Student: The target is a VapC family toxin from a type II toxin-antitoxin system of Puniceicoccales, possibly just one domain. The binder is a nanobody, numbered sequentially.

Target: MGGLRYLLDTSVYSQRLRRKPHPGVVQRWSEAGDASFAISIICEAEVLYGLEKKGTDRLWAEYRGFLQNKLVVLPLDRKVIEIYAKTKAEMQSNGHTVGEFDLLIAVTALANQLTLATLNVRDFSKVPDLQVEDWS

Starting nanobody: QVQLVETGGGLVQPGGSLKLSCAASGSISSFAGVGWYRQAPGKQRELVATMNGEDRTYSEDSVKGRFTISRDNAKNTVYLQMNSLKPEDTAVYYCNADKEDWGGPQYWGQGTQVTVSS

Computed backbone of the complex, before any changes:
């Protein structure tokens, strides 16, 4: 595990590009330190998409200075994809759904035995066996 | 609408210092970010330094360690302290402000000339 404890979802990860980040995120990020965190490659894709749509030169500079290459980026490898398929089938058999990107992020946390840090706890409440923390 | 006015440009010798000021017509404490850009003759405008709403700063490698962005919210003014100036820093310097974190309007000043020559 290399000292990783948390997978940050996009709502938490993107707070460093906000004028006024959520105080809970600022505090918990500062207390645990960058070495404790990973993101899914899906999370990085979502931030890059936001920058392509709405990014200014300032936001791109802040991404390069504060976010790019600062945290471990976890891939959608074989283990993650297998857990995705099992988890999605299990959720559908129980009548539950979650957005595809959120599910890929959640199962990345499961596959890597990490706690998911999010501002949107209810979006993940139906994912079996997932440890979720509300960082608001 | 917000107006930005730069002052403090001028002629300076290599190795010298200058402090640019950018006066804003509205409250800069509410902006997502402020910054300085420059444009040398025949070149594209380039980012120099930025500051976000929590006073975190970023500077391009070419000026890192020499230029410092700061602001005074009470005076609605953004500053660029420029030290160890080089002839390559000769350009028109523009103040910029972003009102929103993502998208939304950007505001630009008219620019102030900085010339570094012996």
């Amino acid at each position: 595990m290399g000292g990783l404890r948390y997978l940050l979802d996009t709502s938490v990860y993107s707070q460093r590009l906000r004028r006024k980040p959520h105080p809970g995120v600022v505090q918990r990020w500062s207390e645990a330190g960058d070495a404790s965190f990973a993101i899914s490659i899906i999370c990085e894709a979502e931030v890059l998409y936001g920058l392509e749509k709405k990014g200014t030169d300032r936001l791109w500079a802040e991404y390069r200075g504060f976010l790019q290459n600062k945290l471990v980026v976890l891939p959608l490898d074989r283990k993650v994809i297998e857990i995705y398929a099992k988890t999605k089938a299990e959720m559908q058999s129980n009548g539950h759904t979650v957005g595809e990107f959120d599910l890929l992020i959640a199962v990345t946390a499961l596959a890597n035995q990490l706690t998911l840090a999010t501002l949107n706890v209810r979006d993940f409440s139906k994912v079996p066996d997932l440890q979720v923390e509300d960082w608001s | 609408q917000v107006q930005l006015v730069e002052t403090g440009g001028g002629l300076v010798q290599p190795g010298g210092s200058l402090k640019l000021s950018c006066a804003a017509s509205g409250s800069i404490s509410s902006f997502a970010g402020v910054g300085w850009y420059r444009q040398a003759p025949g070149k594209q405008r380039e980012l120099v330094a930025t500051m976000n709403g929590e006073d975190r700063t970023y500077s391009e490698d070419s000026v890192k360690g020499r230029f410092t962005i700061s602001r005074d919210n009470a005076k609605n003014t953004v500053y660029l302290q420029m030290n160890s100036l080089k002839p390559e820093d000769t350009a028109v310097y523009y103040c910029n402000a972003d009102k929103e974190d993502w998208g939304g309007p950007q505001y630009w000043g008219q620019g102030t000339q900085v010339t570094v020559s012996s």

Where do they meet?

Tutor: The site spans target Q15 to K20, running from helix into loop, and a mostly helical stretch from G50 to F66. All structures and effects of sequence changes here are computed, not measured. Each mutant modifies the incumbent, the best nanobody so far.

Student: True or false: N52L with G53K is predicted to outperform the starting design.

Tutor: True, and both carry forward. In CDR2, N52 lies against target E62; leucine also reaches F66, a suitable hydrophobic partner. G53 only grazes target R19, whereas lysine hydrogen-bonds to the backbone of R16 and R18 and contacts E62. Either replacement could be responsible.

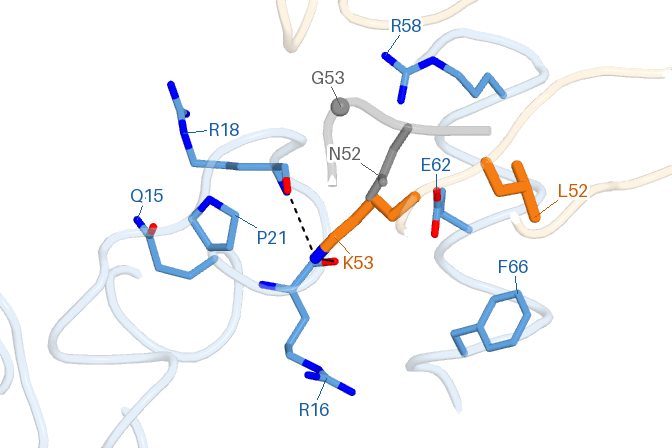
N52L and G53K near target R16, R18, E62 and F66, with old side chains gray, new ones orange and target residues blue. These views use one predicted model apiece and draw its polar contacts as dashes; the text counts only contacts that most of the models share.

Student: Is predicted binding stronger or weaker with V34M and K99D?

Tutor: Stronger, so both stay. Previously without steady contacts, CDR1 position 34 now brushes target R58, and CDR3 position 99 brushes R19. Binder D98 gains a salt bridge to R19. Swapping positive for negative charge may suit these arginines, though neither replacement is isolated.

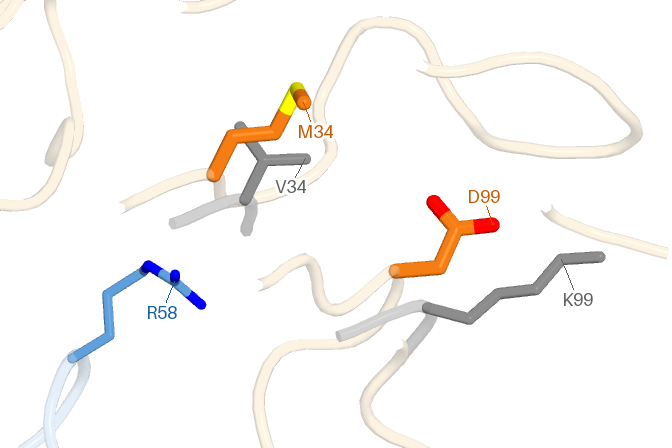
V34M and K99D with target R58.

Student: Following F31H and A97D, how does modelled binding compare with the incumbent's?

Tutor: It is far worse. Histidine loses F31's contacts with target R19 and K20. Position 97, previously uninvolved, forms a salt bridge with R19, but binder D101 loses its own, perhaps through competition.

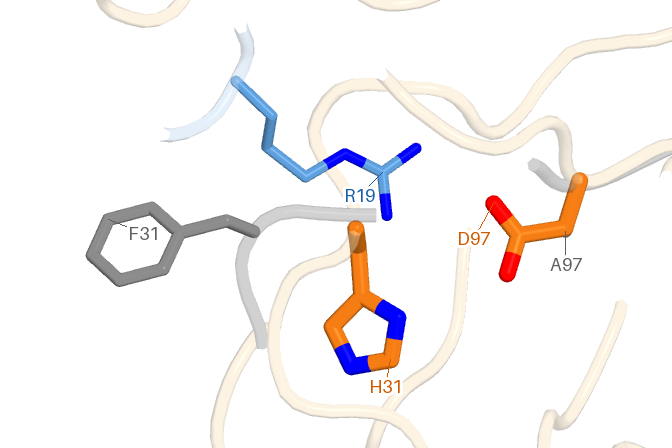
F31H and A97D near target R19, with the old binder laid onto the new pose.

Student: True or false: F31D should outperform the incumbent.

Tutor: False, they roughly tie, and the incumbent stays. Aspartate keeps the backbone hydrogen bond to target R19 and rests against R19 instead of K20, so the ring seems dispensable.

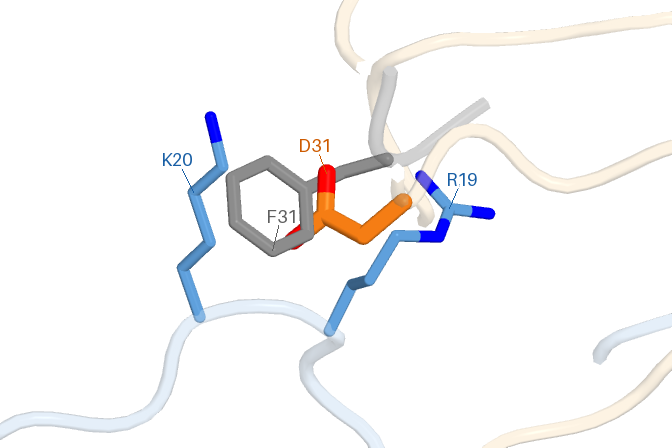
F31D with target R19 and K20.

Student: Stronger or weaker predicted binding for G35I with D101L?

Tutor: Much weaker, with no reliable placement. Binder D101 forms salt bridges with target R18 and R19, which leucine cannot do. Isoleucine also adds bulk where G35 skims target R58, so the cause is unresolved.

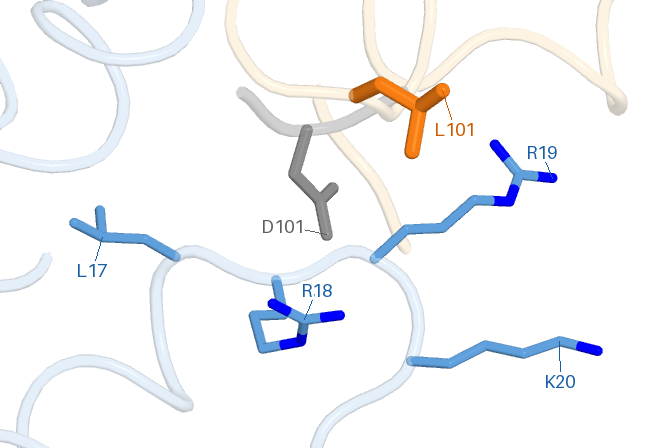
D101L with target R18 and R19.

Student: How does the prediction compare after M51K and G103L?

Tutor: It is worse. Position 51 skims target R58 either way, but now carries a like charge. Leucine presses against target K54, which G103 only grazes, while binder W102 loses that contact and may be crowded out.

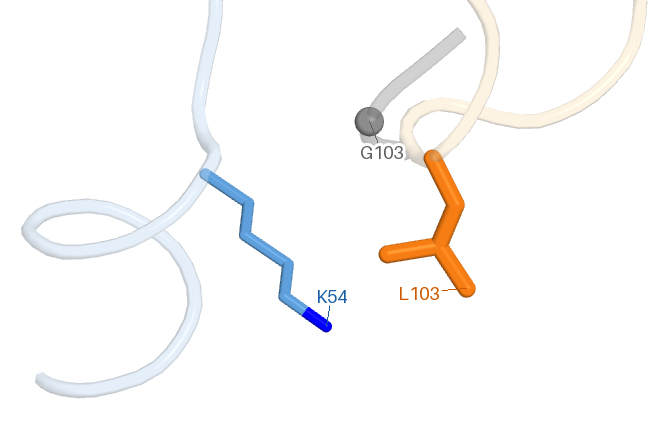
G103L with target K54.

Student: True or false: M34D with K53F is expected to beat the incumbent.

Tutor: False, it underperforms. D34 goes beyond methionine's light touch on target R58 and forms a salt bridge with R19, but binder D98 loses its bridge there. Phenylalanine adds contact with target L17 yet cannot supply lysine's hydrogen bonds to the R16 and R18 backbone. Either loss may matter.

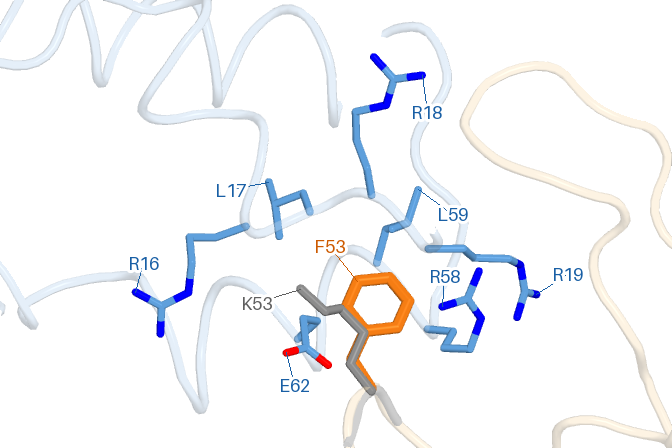
K53F with target R16, L17, R18 and E62.

Student: With T50F and L52V, is modelled binding stronger or weaker?

Tutor: Far weaker, and the docking is uncertain. Phenylalanine lacks the hydroxyl with which T50 can hydrogen-bond to target R58. Valine may be too short to cover target A61, E62 and F66 as leucine does.

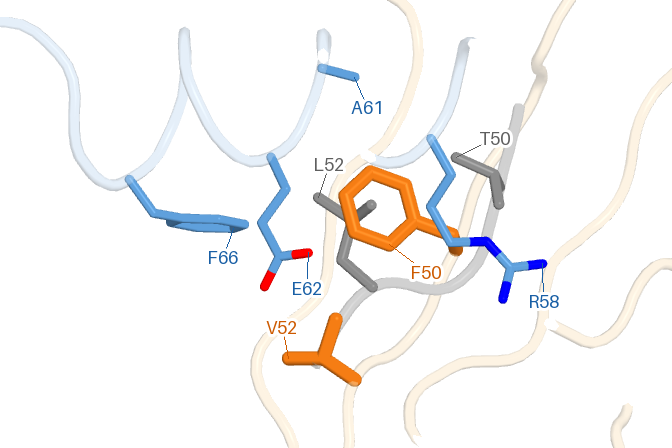
T50F and L52V with target R58, A61, E62 and F66.

Student: What is predicted following T50E and E100D?

Tutor: Far worse binding, without a dependable pose. The incumbent hydrogen-bonds to target R58 through T50 and to R19 through E100's backbone. Both replacements are acidic, so complementing the arginines' charge seems insufficient.

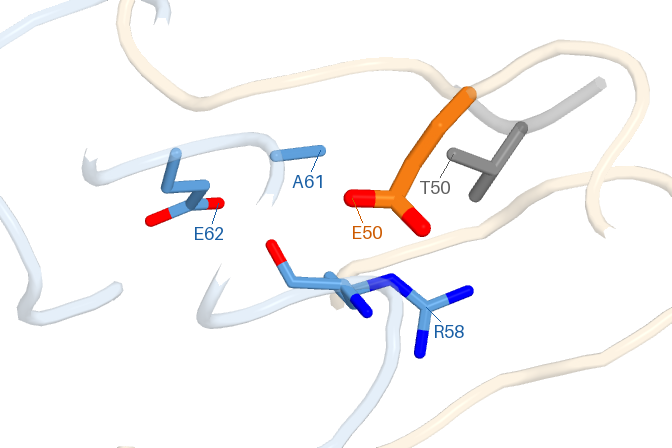
T50E with target R58, A61 and E62.

Student: True or false: E100D alone should outperform the incumbent.

Tutor: False, they are about level, so E100 stays. The backbone bond to target R19 disappears at little apparent cost. That implicates T50E in the previous mutant, perhaps because glutamate is too long or lies near target E62.

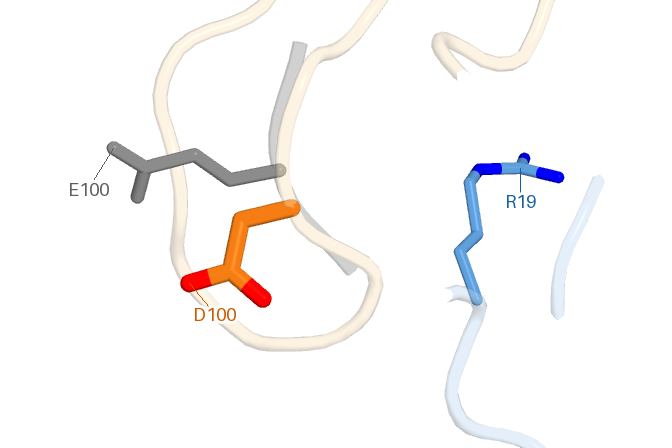
E100D with target R19.

Student: Stronger or weaker in the model: M34V with L52Y?

Tutor: Much weaker, with no trustworthy placement. M34 only brushes target R58, and earlier designs dock with valine there. Suspicion therefore falls on tyrosine, possibly too bulky for leucine's place against target F66.

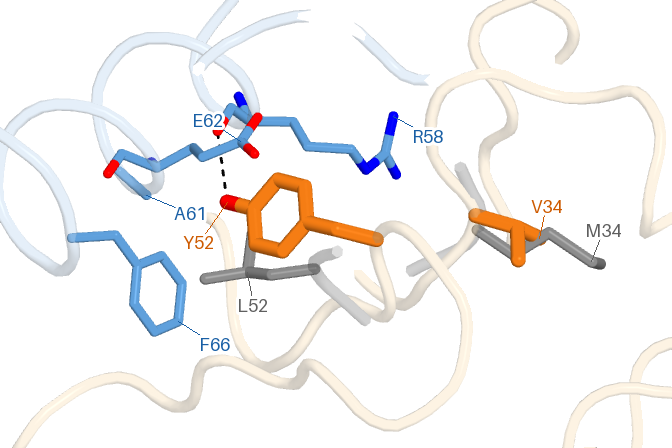
M34V and L52Y with target R58, A61, E62 and F66.

Student: How does computed binding compare following G33L and T57K?

Tutor: It is far worse, and the pose is unresolved. Binder G33 sits near target R19 and R58, perhaps without room for leucine. Binder T57, in CDR2, has no steady contact, so contacts cannot reveal lysine's part.

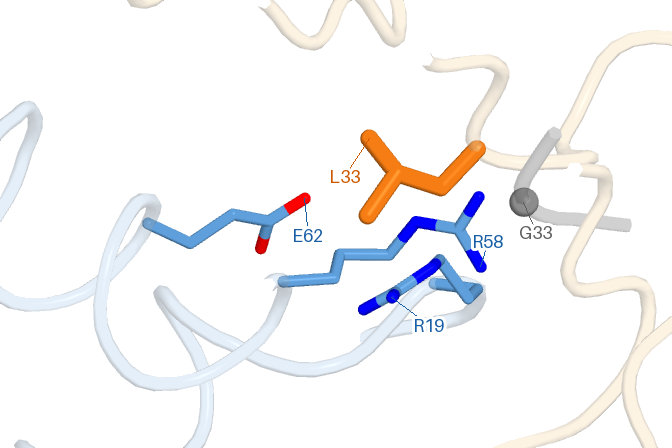
G33L with target R19, R58 and E62.

Student: True or false: N96E is predicted to outperform the incumbent.

Tutor: True, and it becomes the incumbent. In CDR3, asparagine's hydrogen bond to target R58 gives way to a salt bridge. The likely advantage is adding opposite charge where a side chain already reaches the arginine.

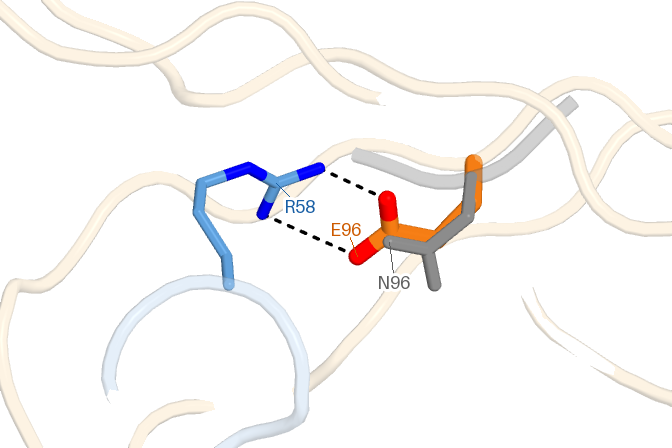
N96E with target R58.

Student: Is expected binding stronger or weaker with L52Y and E100R?

Tutor: Far weaker, with no convincing pose. Tyrosine again displaces leucine from beside target F66, while arginine puts positive charge where E100 grazes target R19. Crowding or repulsion could each contribute.

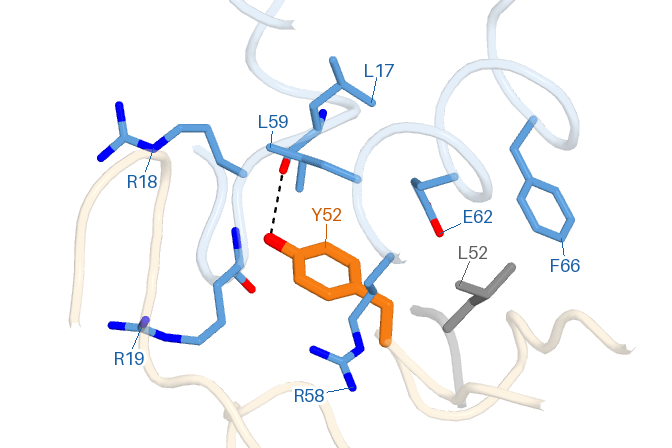
L52Y with target R58, E62 and F66.

Student: Following L52K, how does predicted binding compare?

Tutor: It is far worse, and the placement is unreliable. Lysine might seem suited to target E62, but leucine also covers A61 and F66. That patch probably favors a nonpolar side chain.

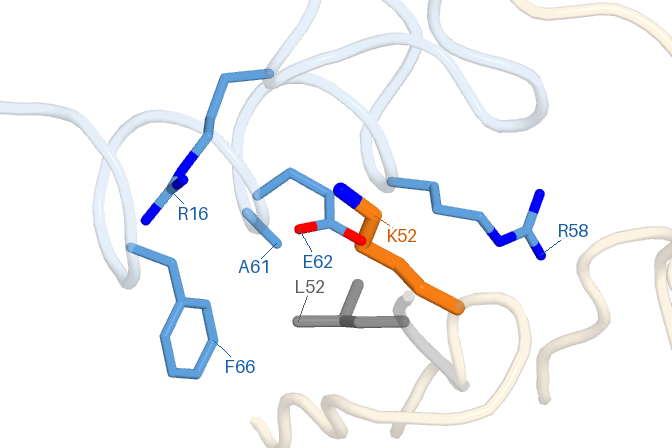
L52K near target A61, E62 and F66, with the mutant laid onto the earlier design's pose.

Student: True or false: E96Q with D98P should beat the incumbent.

Tutor: False, it falls far behind, without a credible pose. Both lost acids form salt bridges with target R58, and D98 also pairs with R19. Proline additionally restricts the backbone, so charge may not be the whole explanation.

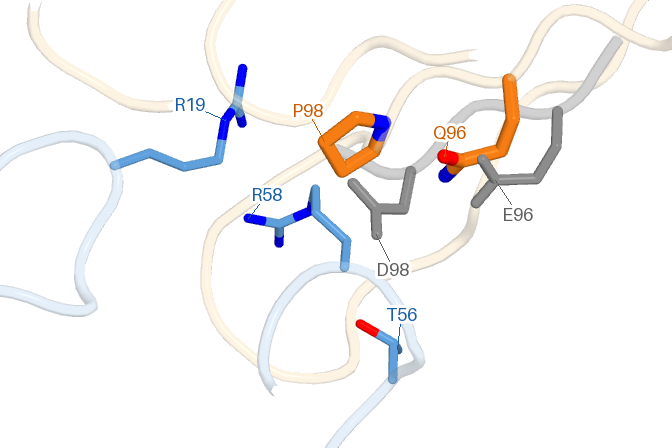
E96Q and D98P with target R19 and R58.

Student: Stronger or weaker predicted binding for L52G?

Tutor: Much weaker. Glycine gives up target A61 and F66, merely skimming R58 and E62. Binder K53 also loses its bond to the target R18 backbone, suggesting that leucine steadies its neighbor.

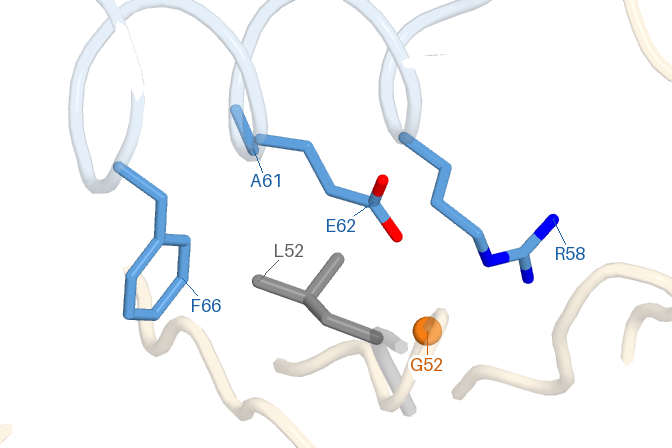
L52G with target R58, A61, E62 and F66.

Student: And how does the model compare A32G plus L52I with the incumbent?

Tutor: It binds far worse in the prediction. CDR1 position 32 grazes target R19 either way. Isoleucine keeps target E62 and F66 but loses A61, binder K53's contacts rearrange, and binder R56 approaches the like-charged target R16. Altered branching or glycine's flexibility could be responsible.

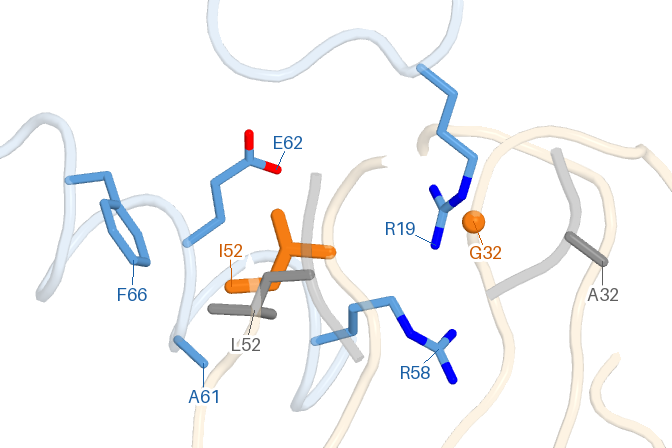
A32G and L52I with target R19, A61, E62 and F66.

Student: Which design is best overall?

Tutor: The one carrying V34M, N52L, G53K, N96E and K99D. It is predicted to bind far better than the start, with moderate confidence in its interface.

Final nanobody: QVQLVETGGGLVQPGGSLKLSCAASGSISSFAGMGWYRQAPGKQRELVATMLKEDRTYSEDSVKGRFTISRDNAKNTVYLQMNSLKPEDTAVYYCEADDEDWGGPQYWGQGTQVTVSS

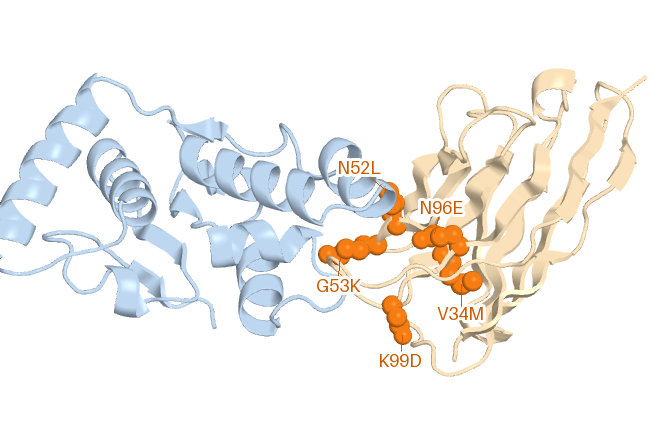
The final complex, with the target pale blue, the binder pale orange and side chains differing from the start as orange spheres.

Student: What does this target want from a binder?

Tutor: The predictions favor well-placed CDR3 acids: E96 for target R58, D98 for R19 and R58, and D101 for R18 and R19. In CDR2 they favor a small polar T50 beside target R58, leucine at 52 against A61, E62 and F66, and K53 donating hydrogen bonds to the target backbone. Binder W102 lies against target L17, L51 and L59, and binder Y37 hydrogen-bonds to target D57, though neither is ever replaced.

Binder positions 31 and 100 tolerate aspartate. The predictions discourage replacing L52 and, less certainly because those replacements come in pairs, enlarging T50 or the glycines at 33, 35 and 103, removing the key acids, or adding acids that compete for target R19.